# Nanobody variants against a Gemmatimonadota DUF306 protein

The nanobody covers a patch of β-strands on its target, a DUF306 domain-containing protein from Gemmatimonadota. Valine and leucine side chains lie across this patch, and the loops and helical segments around it carry several aspartates, an arginine and an asparagine. All structures and changes in binding described here come from a computer model that assesses predicted interfaces, and none is measured.

Target sequence: MKRLPQLLALAAVLACSDAPFAPTVENMAGDYTAHVLLTSDNAGAVDWIARGATLTLGLGRDGTTSGHLFVPGGGDGGSDLDADMAGVWLLVGGKVSFGQTADTFVRNMDFVPSQDRLSGDHTFDDGTRVRVVLTK

Starting nanobody: QVQLQESGGGLVQAGGSLRLSCAASGYTESNDIVAWYRQAPGKEREFVAAIGGDGDPNYADSVKGRFTISRDNAKNTVYLQMNSLKPEDTAVYYCAALVTVWYDRYLYWGQGTQVTVSS

Predicted structure:
Amino acid sequence: MKRLPQLLALAAVLACSDAPFAPTVENMAGDYTAHVLLTSDNAGAVDWIARGATLTLGLGRDGTTSGHLFVPGGGDGGSDLDADMAGVWLLVGGKVSFGQTADTFVRNMDFVPSQDRLSGDHTFDDGTRVRVVLTK
Amino acid sequence: QVQLQESGGGLVQAGGSLRLSCAASGYTESNDIVAWYRQAPGKEREFVAAIGGDGDPNYADSVKGRFTISRDNAKNTVYLQMNSLKPEDTAVYYCAALVTVWYDRYLYWGQGTQVTVSS
């Protein structure tokens, strides 16, 4: 079952309040650092920040990205995932999407913007759920 | 493989208007985001405007109120209507598409079209 319809109904109750944060290229630009990077599947969950993972994302006002992703032991066959975050970012449909040259989970999921924050929660077709929170 | 072709650039006087087109071919998936970027000589590329598959647009502050992005899904084409042009709008304009194929995303760029705004 898709959880978004029930969450949208709950968010609609909250939307009876004052105007929510309105993301723009200007107010979302900046240098973000991940504080949450979790994966989970049928075998369990892993807190990658606790294992020494780092993700920095610079969102430029020019629409470019910079930064670096390092996930020790998070790559194919237990190797390290080590990638440059250079690319582009787009703010459309209330979401931030990435077009980095590197093929990582970052470009393959959407992020929900809020004030000084990017939040991602995506389940890939192999059943792996990735949750990421970045702040600036 | 998606290919993007820009057209509609040219020389225009300040205060004038141009309409750029970005025609896509080879498109096979929904949910494409299409964006316009521009790059003036000696400057970094900058975001101009974007439109999602549902037609929801977003604009850089420098162009809000002057530029309008739209799409015609029947023609697989995205337009950038540029009104009240200023010399500062002089640049090569590139369209870009962020295309989802299965669960992977790919970024494609057009070749660019020159816009020159004379004072």

Residues are numbered sequentially along each chain, without an antibody numbering scheme. Every mutation is in the binder. Each round is built on and compared with the reference, the best design up to that point.

Round 1. A to Y at position 50, in CDR2, scores far below the reference. The alanine only grazes target L90 and V92, and with tyrosine the model cannot place the nanobody reliably. The ring probably needs more room than this spot offers.

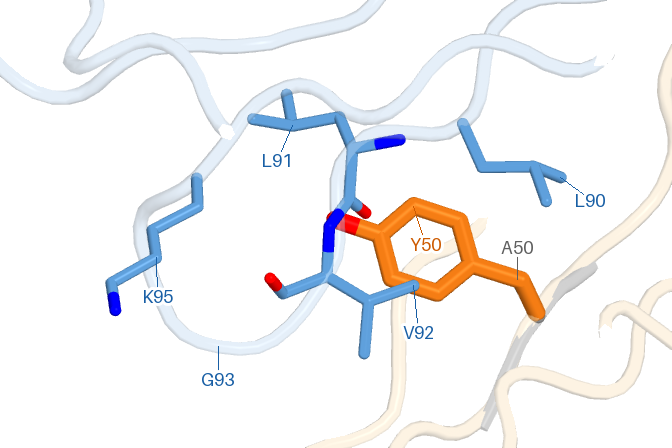
A to Y at position 50, overlaid on the earlier pose, with the old side chain gray, the new one orange and target L90, L91, V92, G93 and K95 blue. Dashes in these pictures mark polar contacts in a single prediction; the text counts only contacts that most of the models share.

Round 2. A to Y at position 50 together with N to Y at position 58, both in CDR2, scores far below the reference. Binder N58 starts with a hydrogen bond to the backbone of target L91, while the variant has no dependable pose. Tyrosine at 50 is damaging even alone, so the effect at 58 cannot be judged.

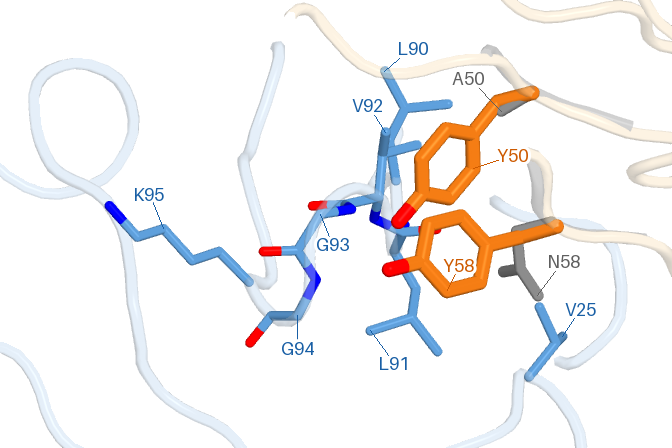
A to Y at position 50 and N to Y at position 58, overlaid on the earlier pose near target V25, L90, L91 and V92.

Round 3. With L to Y at position 98, in CDR3, the design scores far below the reference. The leucine rests against target L90, S97 and F98, and the tyrosine variant yields no trustworthy complex. A larger, rigid side chain with a polar tip likely fits these strands poorly.

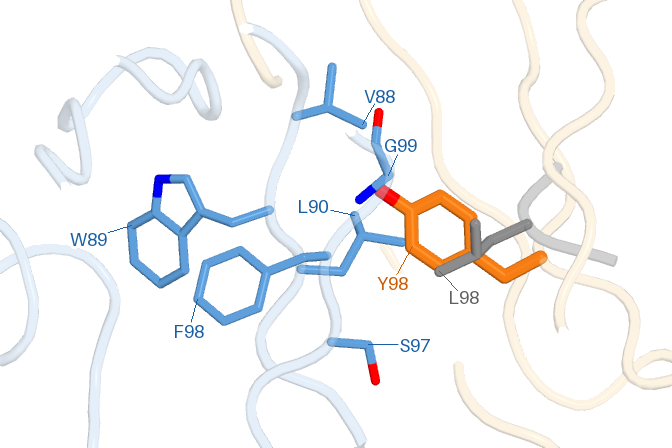
L to Y at position 98, with target V88, L90, S97 and F98.

Round 4. Two CDR3 mutations, W to T at position 102 and R to E at position 105, together score far below the reference. Binder W102 has no consistent partner, whereas R105 forms a salt bridge with target D110 and hydrogen bonds to target S97 and, through backbone, R107 and N108. The variant's placement is uncertain. Repulsion between the glutamate and target D110 is a plausible cause, although neither mutation is tested alone.

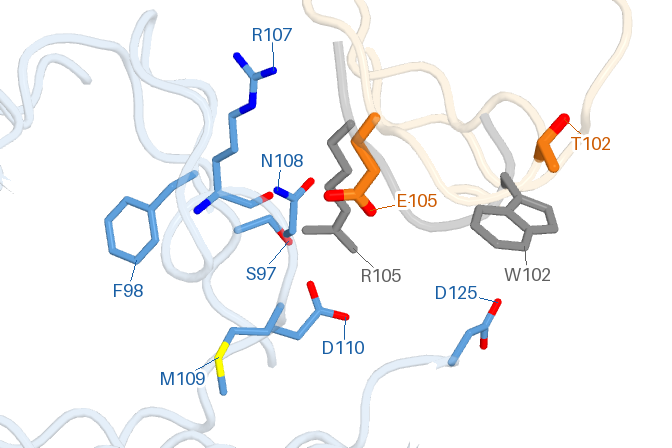
W to T at position 102 and R to E at position 105, overlaid on the earlier pose near target S97, R107, N108, D110 and D125.

Round 5. G to D at position 52, in CDR2, scores far above the reference and is carried forward. Glycine hardly reaches target V92, while aspartate sits against it, and binder L107 also gains contact with target G99. No salt bridge appears, so the benefit may come from filling a gap or steadying a flexible loop.

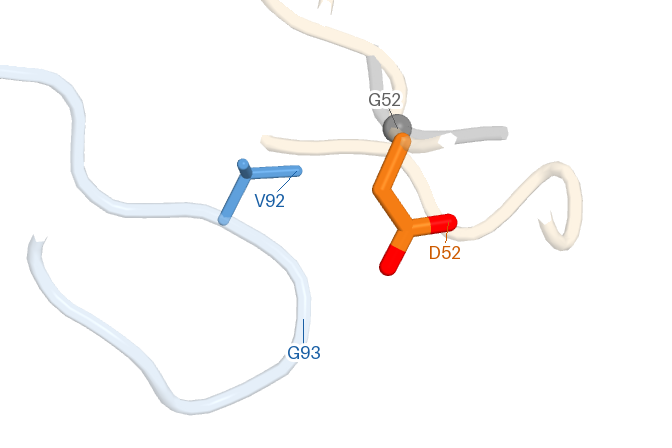
G to D at position 52, with target V92 and G93.

Round 6. Changing R to K at position 105 gives a design that scores below the reference. Lysine keeps the salt bridge with target D110 and the backbone hydrogen bonds with target R107 and N108, but lacks arginine's packing against R107. Positive charge seems to be only part of the requirement, with arginine's broad, flat end adding useful contact.

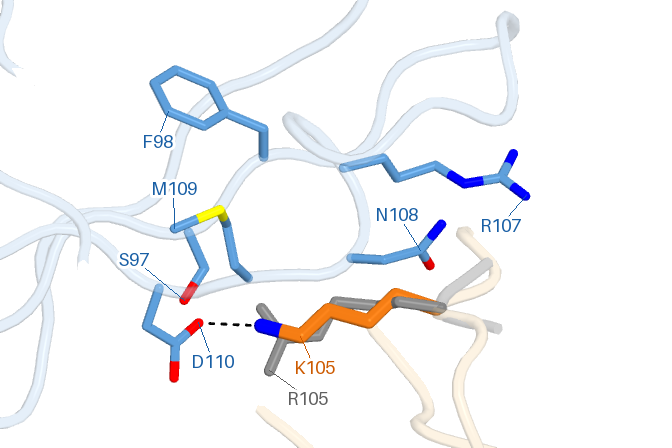
R to K at position 105, with target S97, R107, N108 and D110.

Round 7. Y to D at position 103, in CDR3, scores above the reference and is kept. The tyrosine leans on target D125. The aspartate touches both F124 and D125 of the target and hydrogen bonds to the D125 backbone. It also brings two negative charges close together, a cost that the new contacts may outweigh.

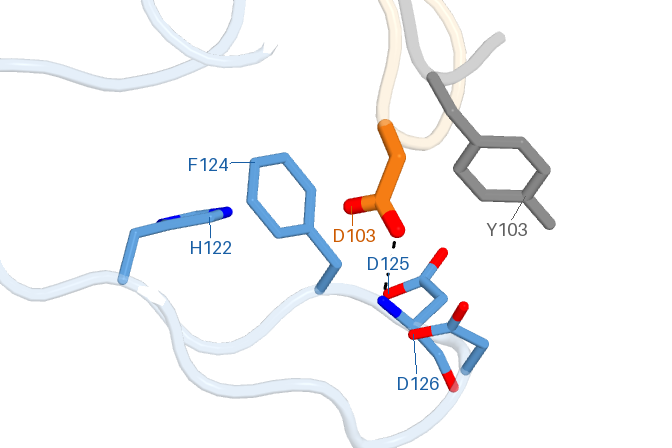
Y to D at position 103, with target H122, F124, D125 and D126.

Round 8. I to T at position 33, in CDR1, combined with P to D at position 57, in CDR2, scores about level with the reference, and neither is kept. The isoleucine packs against target V92, whereas threonine only brushes target L90 and V92. Position 57 skims target V92 with either side chain. Elsewhere, binder A35 loses contact with target L90, binder D56 and R105 gain packing on target G93 and N108 respectively, and binder D61 nears the like-charged target E26. These effects may offset one another.

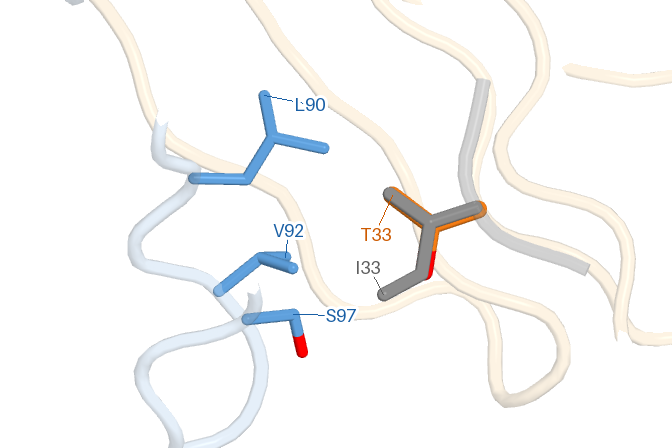
I to T at position 33, with target L90, V92 and S97.

Round 9. The variant with D to L at position 52 scores below the reference. Aspartate's packing against target V92 gives way to faint contact with target V92 and G93, and binder A35 parts from target L90. Although the neighbor is a valine, a short polar residue appears to suit this strand end better than a larger hydrophobic one.

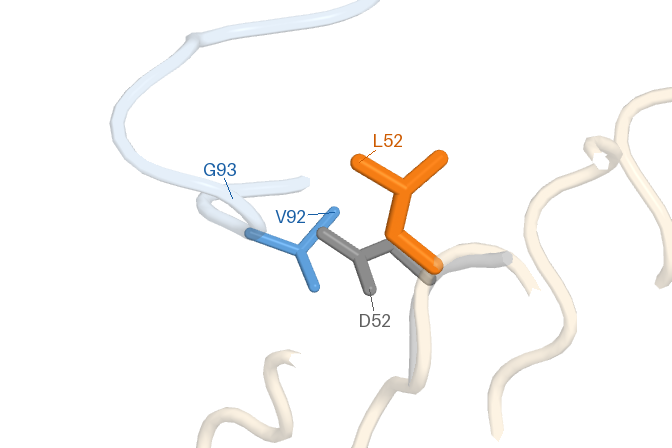
D to L at position 52, with target V92 and G93.

Round 10. T to S at position 100, in CDR3, scores on a par with the reference and is not retained. Neither residue makes lasting contact with the target, which may be why losing a methyl group matters little.

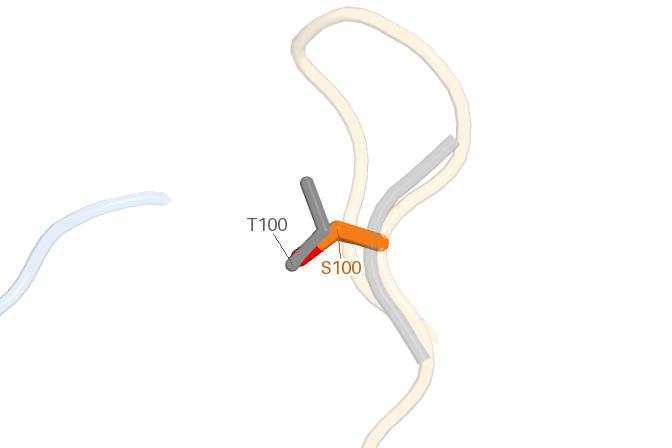
T to S at position 100, with no target residue near enough to draw.

Round 11. P to T at position 57, in CDR2, and L to S at position 107, in CDR3, jointly score above the reference, and both are carried forward. Position 57 still only grazes target V92. Serine keeps leucine's contacts with target V88 and G99 and adds a hydrogen bond to the G99 backbone. In the binder's framework, Y37 gains packing on target D62 and G63, and R45 bonds to the backbone of that D62. Meanwhile binder I33, F47 and N58 lose packing on target V92, L90 and L91 respectively. The serine's bond is a plausible contributor, but the gain belongs to the pair.

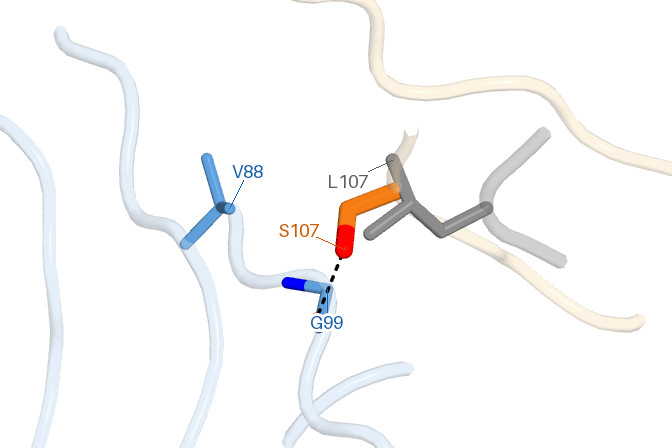
L to S at position 107, with target V88 and G99.

Round 12. D to R at position 104, in CDR3, scores below the reference. The aspartate hydrogen bonds to target N108 while lying near the negative charge of target D103. Arginine forms a salt bridge with target D103 but gives up the N108 bond. Binder Y106 also loses contact with target R107, as do binder L98 and S107 with target V88. Matching the charge apparently fails to repay the disturbance along the loop.

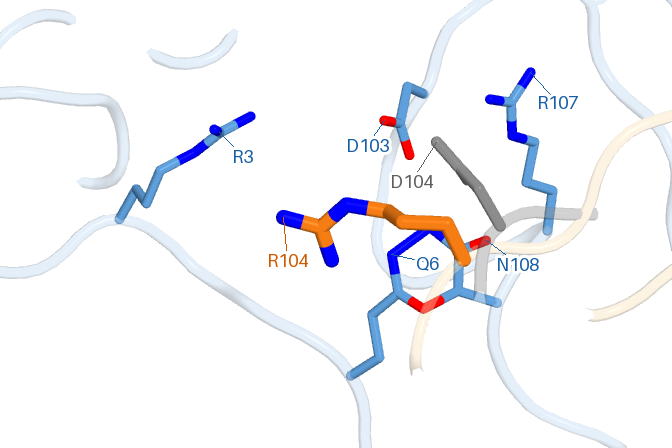
D to R at position 104, with target D103, R107 and N108.

Round 13. With N to Q at position 58, the nanobody scores below the reference. Asparagine bonds to the backbone of target L91 and touches target V92, while glutamine touches both without the bond. The extra methylene probably moves the amide out of position. Some CDR3 contacts also go, including the bond from binder D104 to target N108.

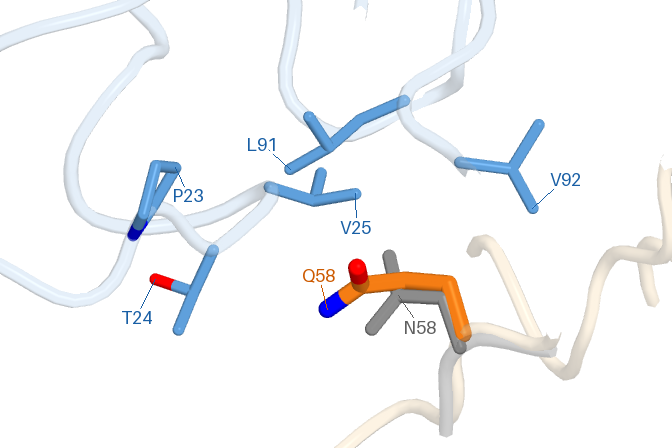
N to Q at position 58, with target V25, L91 and V92.

Round 14. A to F at position 35, in CDR1, scores far below the reference. The alanine lies directly against target L90, and no reliable arrangement is found with phenylalanine. A space already filled by a methyl group is unlikely to admit a ring.

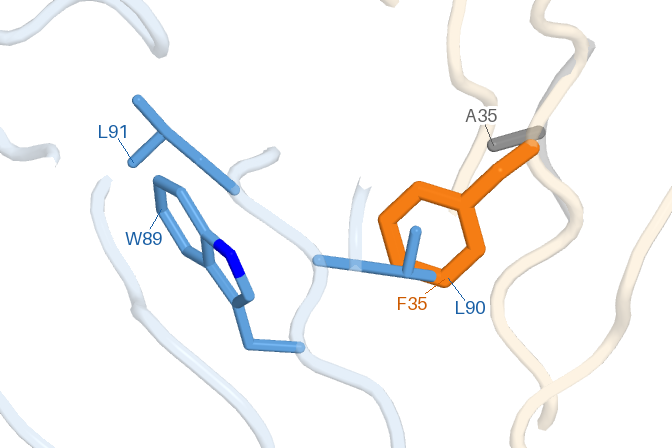
A to F at position 35, overlaid on the earlier pose near target W89, L90 and L91.

Round 15. Mutating A to I at position 50 produces a design that scores far below the reference. Alanine now rests on target V92, and isoleucine reaches target L90 as well. However, binder I33 and A35 both lose their hold on that L90, and binder Y37 separates from target D62. Taken with the tyrosine of round 1, this suggests that bulk at 50 props the two surfaces apart.

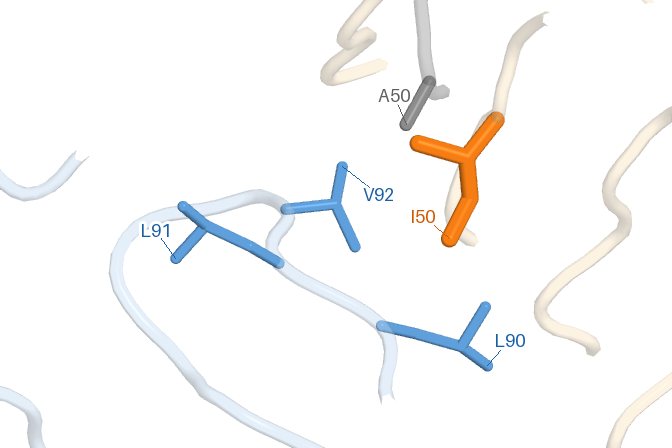
A to I at position 50, with target L90, L91 and V92.

Round 16. I to T at position 33, this time alone, scores far below the reference. Both side chains touch target L90. In CDR3, binder D104 loses its bond to target N108, and binder R105 replaces Y106 in packing against target R107. The same mutation is part of a neutral pair in round 8, so its cost seems to depend on the rest of the design, which differs at positions 57 and 107. The local contacts do not explain the size of the drop.

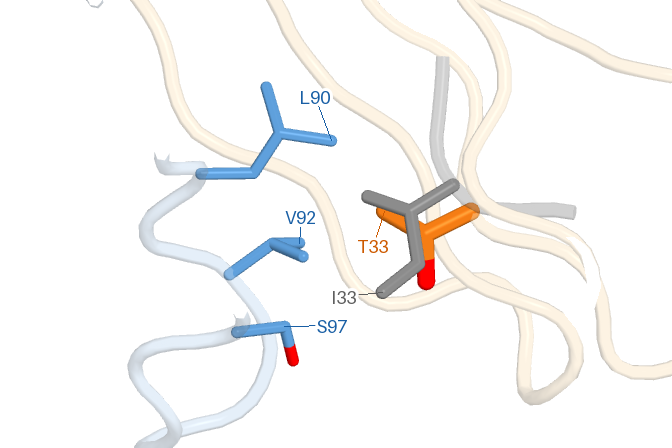
I to T at position 33, with target L90, V92 and S97.

Round 17. N to R at position 58 scores far below the reference. Arginine keeps a hydrogen bond to the backbone of target L91, with its packing moving from target V92 to L91. Binder R45 and D104 lose their bonds to target D62 and N108 respectively, and binder L98 leaves target V88. Together with the glutamine result, this suggests that the bond is most useful when a short side chain makes it.

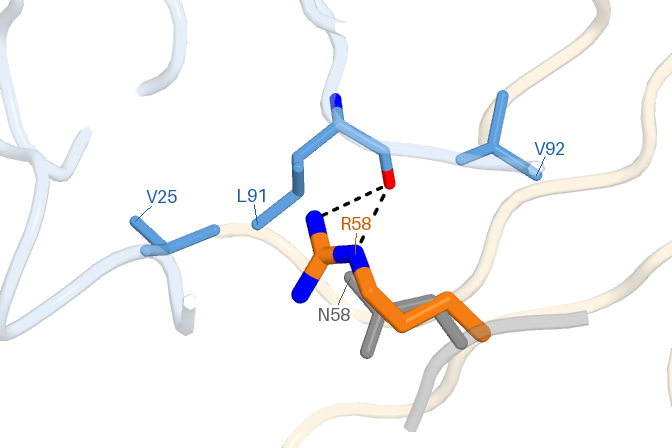
N to R at position 58, with target V25, L91 and V92.

Round 18. The design with D to H at position 104 scores below the reference. Histidine hydrogen bonds to target D103 in place of aspartate's bond to target N108. As with arginine, binder Y106 loses target R107, and binder L98 and S107 lose target V88. Both replacements suggest that aspartate helps hold CDR3 in a favorable shape.

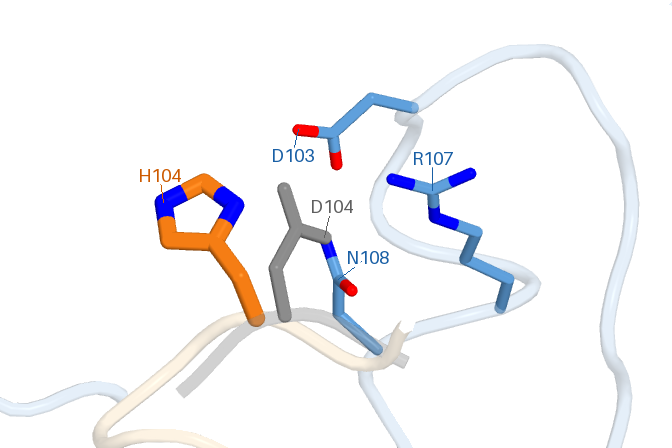
D to H at position 104, with target D103, R107 and N108.

The best design overall is the one from round 11, which scores far above the start and has a confidently predicted interface. It carries G to D at position 52, P to T at position 57, Y to D at position 103 and L to S at position 107.

Final nanobody: QVQLQESGGGLVQAGGSLRLSCAASGYTESNDIVAWYRQAPGKEREFVAAIDGDGDTNYADSVKGRFTISRDNAKNTVYLQMNSLKPEDTAVYYCAALVTVWDDRYSYWGQGTQVTVSS

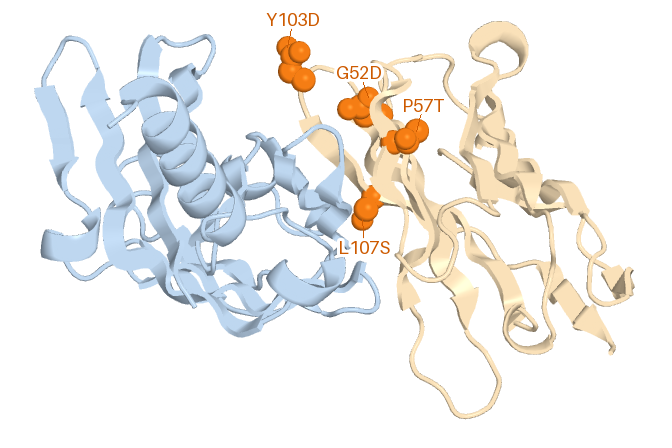
The whole final complex, with the target pale blue, the binder pale orange and the side chains that differ from the start as orange spheres.

The predictions favor a binder that lies close against the target's hydrophobic V88, L90 and V92. Binder I33, Y37, L98 and W109 supply the larger contact surfaces there, with small alanines at 35 and 50 between them, while F47 covers target V25 and R45 bonds to the backbone of target D62. Short polar residues do well around this core: aspartate at 52 against target V92, asparagine at 58 bonding to the target L91 backbone, and serine at 107, tested only alongside threonine at 57, bonding to the target G99 backbone.

In CDR3, the predictions favor arginine at 105 for its salt bridge with target D110, and aspartates at 103 and 104 despite nearby acidic target residues. They disfavor bulk at 35 or 50, leucine at 52, longer side chains at 58, tyrosine at 98 and, in the final design, threonine at 33. They also weigh against trading binder D104's bond to target N108 for an apparently better charge match.